# Side-chain replacements in a minibinder against an ERAP1-like domain

The target is an ERAP1-like C-terminal domain-containing protein from Euteleostomi.

Target sequence: QQQKDWWRNTKQRFLNCIKNTTLIKSQDVFTVLRYISFNSYGKTMAWDWVRLNWEYLVKRYTLNDRNLGRLISRISGTFNTELQLWQMENFFERYPDAGAGEASRKQALETTKSNIEWLKQYRDDIANWLENAK

Starting minibinder: SSEEKEALHNTLDDDIDKIEAIKKMIVALLKKAKKNGGKMPKKDQKKLKKLIKQLKKAKKQYEEDLAILLDFFAKQ

Predicted structure:
Amino acid sequence: QQQKDWWRNTKQRFLNCIKNTTLIKSQDVFTVLRYISFNSYGKTMAWDWVRLNWEYLVKRYTLNDRNLGRLISRISGTFNTELQLWQMENFFERYPDAGAGEASRKQALETTKSNIEWLKQYRDDIANWLENAK
Amino acid sequence: SSEEKEALHNTLDDDIDKIEAIKKMIVALLKKAKKNGGKMPKKDQKKLKKLIKQLKKAKKQYEEDLAILLDFFAKQ
């Protein structure tokens, strides 16, 4: 648990510094957000940060930036809960101009819906299969 | 340095590739069992358990390497 707290604190320290353009180069922002999002705790942290700071990102990079347009799908690839889907839909309603990200938004929604259905189909079976393994 | 940062990015990408490869093998076993009426042979159940253990280890390595990269940025 102390190790997981340290990993979480390290991610938060980076997120706190991400707007410092002297410390964090423009292209490193998207790459490191993707890395942070690859893990269960980091996924929520990156998603919350992006939603809270979307206007900053649009101001800094513009809606026509291809990397900004791809950001949502790149950080949401493992989303698999109805809450995450609802948060995505609400975010897109709040910020309806997708700019360069129209295809990315559609992909993110479809991937999340697919993940929800996949988990529903396999969750109980996986638990049973693991309990029966020696 | 710029070389050190690049090496960390390459290490993380390798860690991600390993995690994704293990997930792909797990998904293949699950799809096989679903196709077989939801029944998984005991041999495959043992393989599934081993792959999940390997996945946990690979995810831990990823977290350790990511912490190094993030500390590199945060310790300006």

All structures and outcomes here are computed predictions, untested by experiment.

1. Would E63Y, replacing a second-helix glutamate that touches target W7, hydrogen-bonds to N39 and forms a salt bridge with K11, outcompete the starting design? No, it is predicted to lose badly. The mutant has no reliable docked position, probably because tyrosine cannot pair its charge with K11 as glutamate does and needs more room. The starting design remains the current lead.

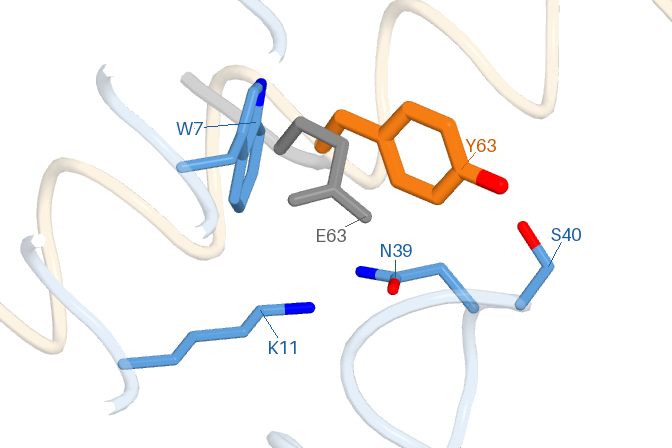
E63Y is shown with the old side chain in gray, the new in orange, and target W7, K11 and N39 in blue. Each close-up shows one of several predicted models, with close polar atoms joined by dashes; only those that persist from model to model count as bonds in the text.

2. What's the binding verdict on V27Y with K34I in the first helix, where V27 grazes target W118, and K34 meets target Y122, D125 and the Q121 backbone? Unfavorable: predicted binding is weaker, and both are dropped. Y27 finds no lasting partner, while I34 lies against target W118, Y122 and W129. Losing lysine's salt bridge and hydrogen bond may outweigh that packing, though neither replacement is tested alone.

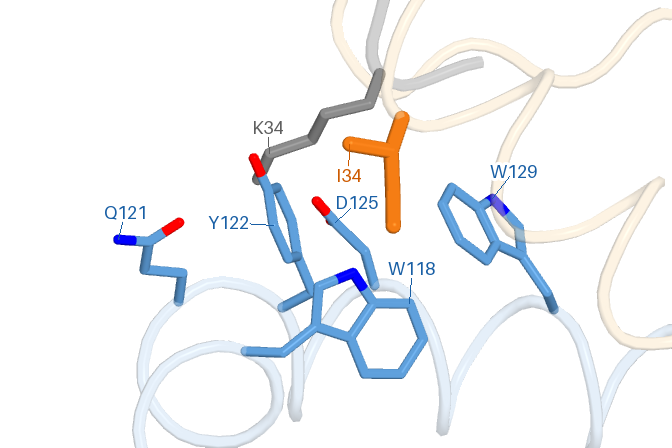
K34I with target W118, Q121, Y122, D125 and W129.

3. Are K42W and L70Q likely to make the binder stickier, given that second-helix K42 brushes target N132 and L70 sits among target T10, K11, F14 and I36? No, the mutant is predicted to be far less sticky and is discarded. It cannot be placed convincingly. Polar glutamine probably suits this largely nonpolar pocket poorly, but the tryptophan may share the blame.

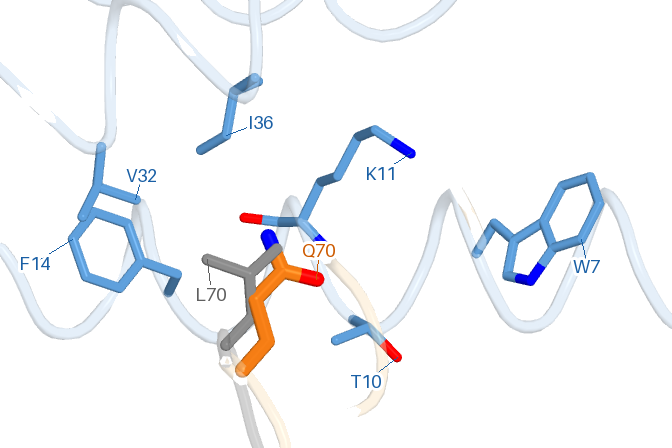
L70Q, overlaid on the earlier pose, with target T10, K11, F14 and I36.

4. Would F73Y, adding a hydroxyl to a second-helix ring that touches target F14, I24, D28 and V32, outcompete the current lead? Yes, the prediction is that it would, so F73Y is kept. Tyrosine retains those contacts except I24 and hydrogen-bonds to D28. It seems suited to a nonpolar patch with an acid at its edge.

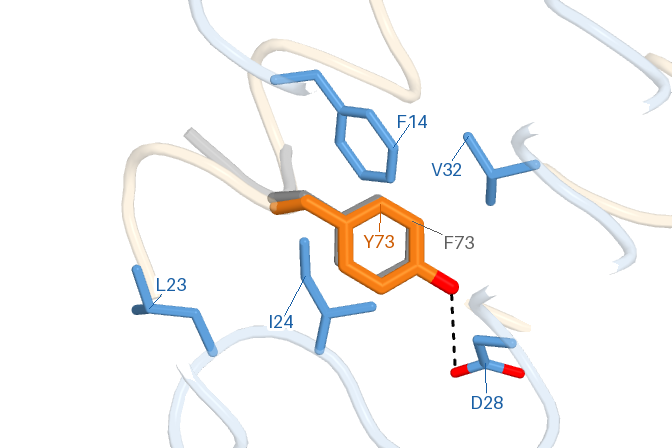
F73Y with target F14, I24, D28 and V32.

5. What's the binding verdict on L12Y, at a first-helix leucine resting against target Y35? Unfavorable: much weaker predicted binding, so leucine stays. No dependable complex emerges, and the larger, more polar ring may simply not fit beside Y35.

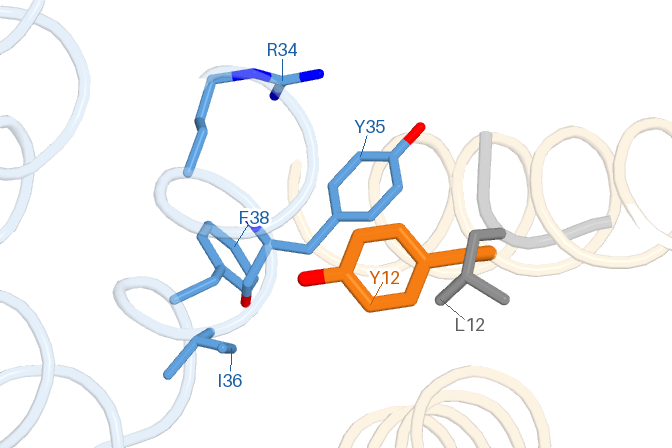
L12Y with target R34, Y35, I36 and F38.

6. Is L66A, trimming a second-helix leucine that also touches target Y35, likely to make the binder stickier? No, it is expected to be far less sticky and is rejected. Its placement becomes uncertain, plausibly because alanine is too short to support Y35 and leaves a gap.

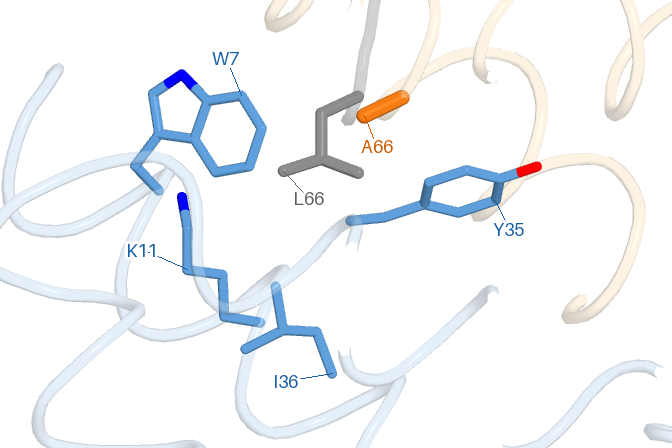
L66A with target W7, K11, Y35 and I36.

7. Would L30F with A67Q outcompete the current lead, whose first-helix L30 contacts target W118, Y122, I126 and W129, and whose second-helix A67 meets target W6? Plausibly not; they are modelled as evenly matched, and neither replacement is kept. F30 loses W118, while Q67 adds target T10. Small gains and losses may cancel.

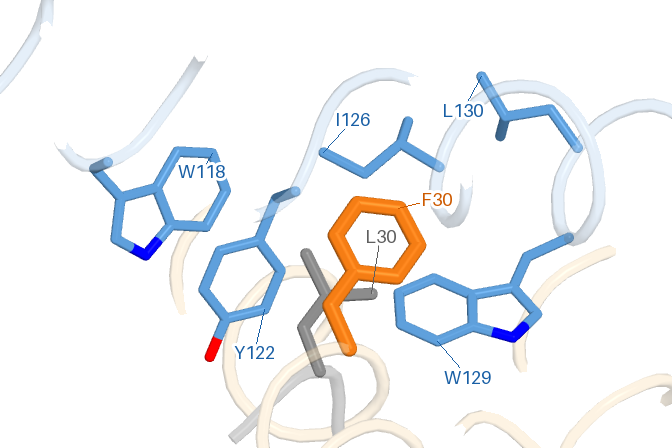
L30F with target W118, Y122, I126 and W129.

8. What's the binding verdict on L30A with G38N, shrinking that same leucine and replacing a loop glycine whose backbone hydrogen-bonds to target W129? Favorable: predicted binding is stronger, and both carry forward. A30 touches target Y122 and W129, and N38 hydrogen-bonds to target D125. Binder V27 and L48 now rest on target W118 and W129, respectively. Closer seating, the new hydrogen bond or both could be responsible.

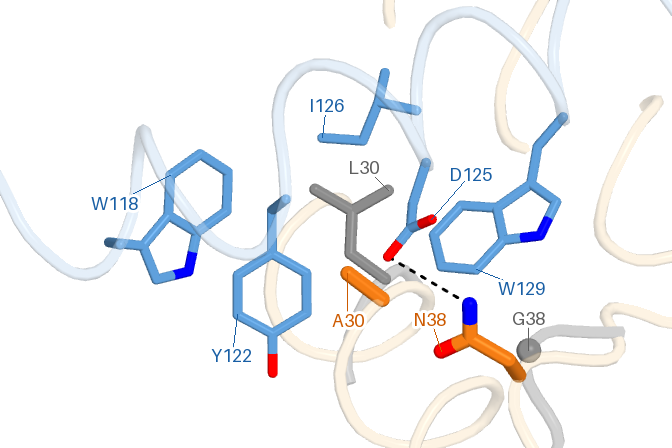
L30A and G38N with target W118, Y122, D125 and W129.

9. Is I19R, at a first-helix isoleucine lying against target F38, likely to make the binder stickier? Yes, it is predicted to be stickier and becomes the current lead. Arginine still touches F38 and also hydrogen-bonds to its backbone. A long stem with a polar tip apparently does both jobs, offsetting the contacts lost between binder E20 and target F38 and between binder E64 and target Q3.

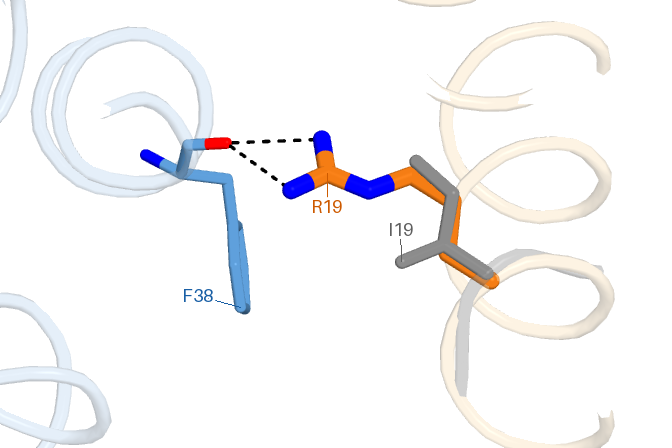
I19R with target F38.

10. Would L69A with Y73P outcompete the current lead, where second-helix L69 touches target Y35, and Y73 hydrogen-bonds to target D28 amid F14, I24 and V32? No, it is expected to lose by a wide margin, and both are dropped. No trustworthy arrangement is found. Proline removes the ring and probably distorts the helix, while alanine may loosen the packing around Y35; their effects cannot be separated.

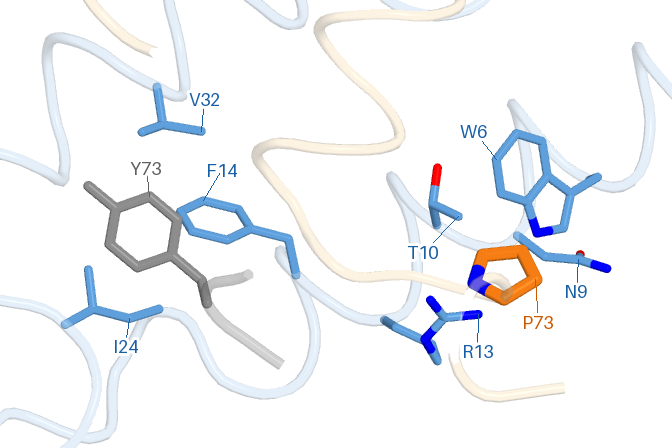
Y73P, overlaid on the earlier pose, with target F14, I24 and V32.

11. What's the binding verdict on L12R with D71Y, replacing the leucine beside target Y35 and a second-helix aspartate salt-bridged to target R13? Unfavorable: computed binding is far weaker, so the current lead stands. The mutant fails to dock reliably. Together with L12Y, this suggests that position 12 needs a compact nonpolar side chain, although D71Y may contribute.

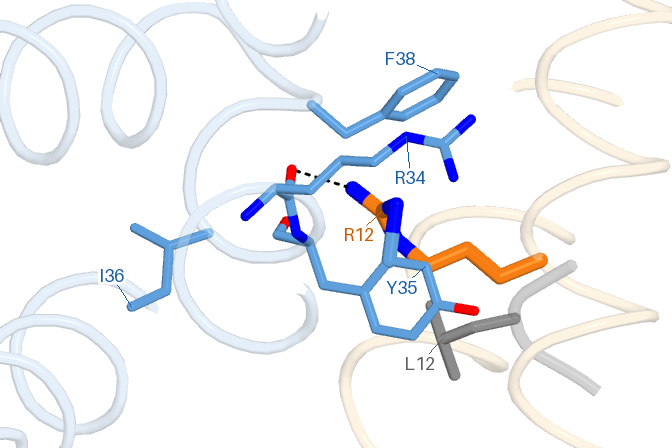
L12R with target R34, Y35, I36 and F38.

12. Is V27Q, at the first-helix valine now resting on target W118, likely to make the binder stickier? No, predicted binding is unchanged, and valine stays. Glutamine also lies against W118, so its carbon stem may supply an equivalent contact.

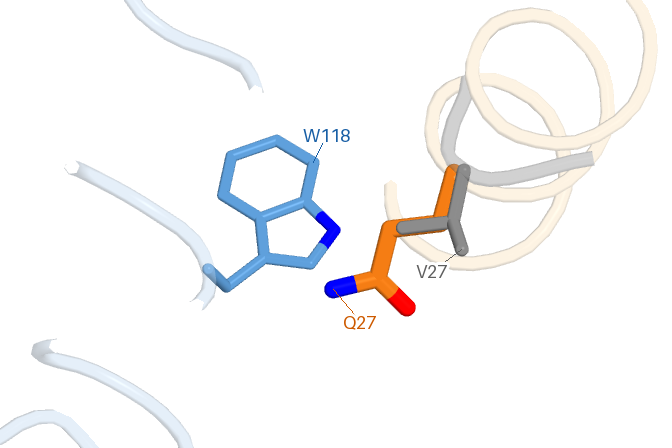
V27Q with target W118.

13. Would I52F with A74L outcompete the current lead, whose second helix sets I52 against target L130 and leaves A74 just skimming target R13? Yes, it is predicted to win, and both are adopted. F52 spans target I126 and L130, while L74 reaches target R13 and C17. Larger nonpolar groups may fill spare room, though neither can be credited alone. Among other shifts, binder K42 gains a hydrogen bond to the target N132 backbone, and binder D71 loses its salt bridge.

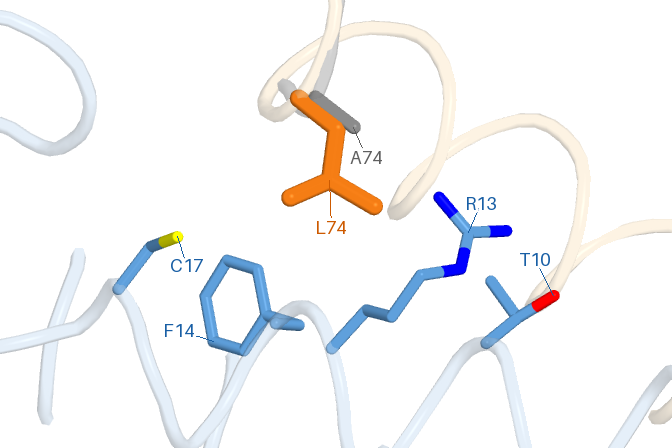
A74L with target T10, R13, F14 and C17.

14. What's the binding verdict on K31R, at a first-helix lysine that only grazes target Y122? Indifferent: no real change is predicted, and lysine stays. Arginine makes equally little contact, so exchanging one positive side chain for another at this fringe probably alters little.

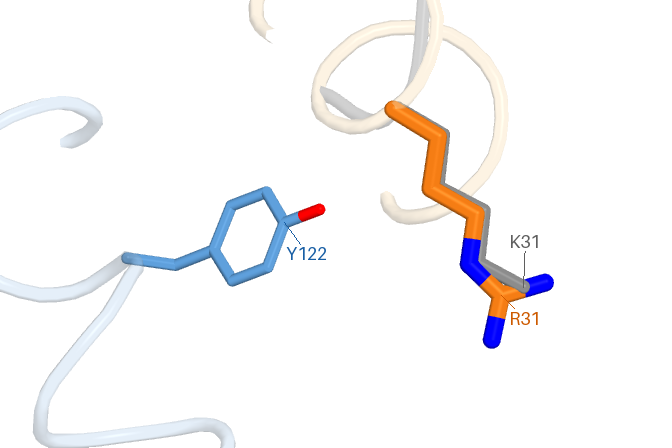
K31R with target Y122.

15. Are K49V and Y62F likely to make the binder stickier, when second-helix K49 touches target A133, and Y62 lies against target Y35 and F38 while hydrogen-bonding to the Y35 backbone? No, modelled binding is about the same, and neither is kept. V49 meets target L130 instead, and F62 retains both aromatic neighbors without the hydrogen bond. The ring may matter more than its hydroxyl, unless V49 masks a loss.

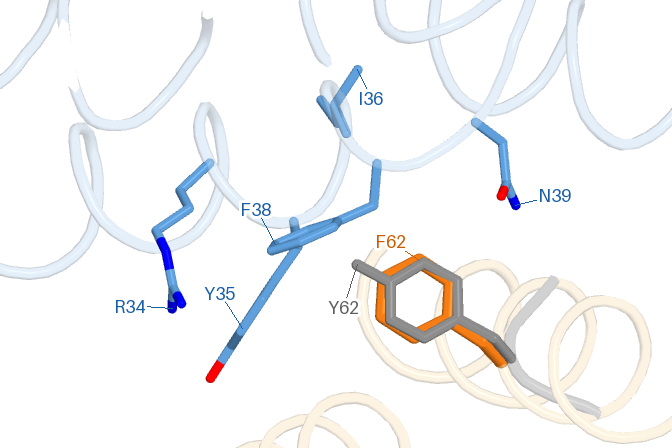
Y62F with target Y35, F38 and their neighbors.

16. Would E64Y, at a second-helix glutamate in only glancing contact with target Q3 and W7, outcompete the current lead? Plausibly not; the prediction has them evenly matched, so glutamate stays. Tyrosine settles against target W6, and the contacts do not explain why this brings no gain.

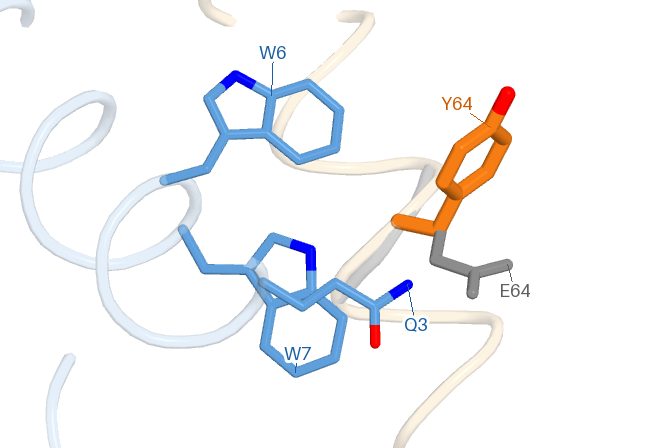
E64Y with target Q3, W6 and W7.

Which design comes out best? Mutant 13, carrying I19R, L30A, G38N, I52F, F73Y and A74L, has a confidently modelled interface and is predicted to bind far better than the starting design.

Its sequence: SSEEKEALHNTLDDDIDKREAIKKMIVALAKKAKKNGNKMPKKDQKKLKKLFKQLKKAKKQYEEDLAILLDFYLKQ

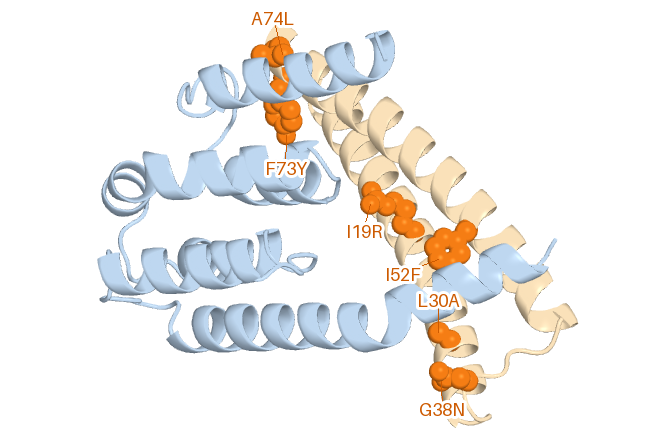
The whole final complex, with the target pale blue, the binder pale orange and side chains that differ from the start as orange spheres.

What does this target want from a binder? The predictions favor close nonpolar packing around target Y35, with leucines at binder positions 12 and 66, probably another at 69, and an aromatic ring at 62. They favor polar groups with a definite partner: binder E63 for target K11, binder Y73 for target D28, and binder R19 for the target F38 backbone. The last two add hydrogen bonds while preserving packing.

On the weaker evidence of paired replacements, they also favor leucines at binder 70 and 74, facing target F14 and C17. Along the target's W118 to L130 stretch, the preferred binder has a small residue at 30, asparagine at 38, phenylalanine at 52, and lysine at 34 to pair with target D125.

The predictions argue against bulky or charged residues at binder 12, tyrosine at 63 and trimming at 66, and probably against glutamine at 70 or proline at 73. Fringe replacements such as V27Q, K31R and E64Y offer no predicted gain.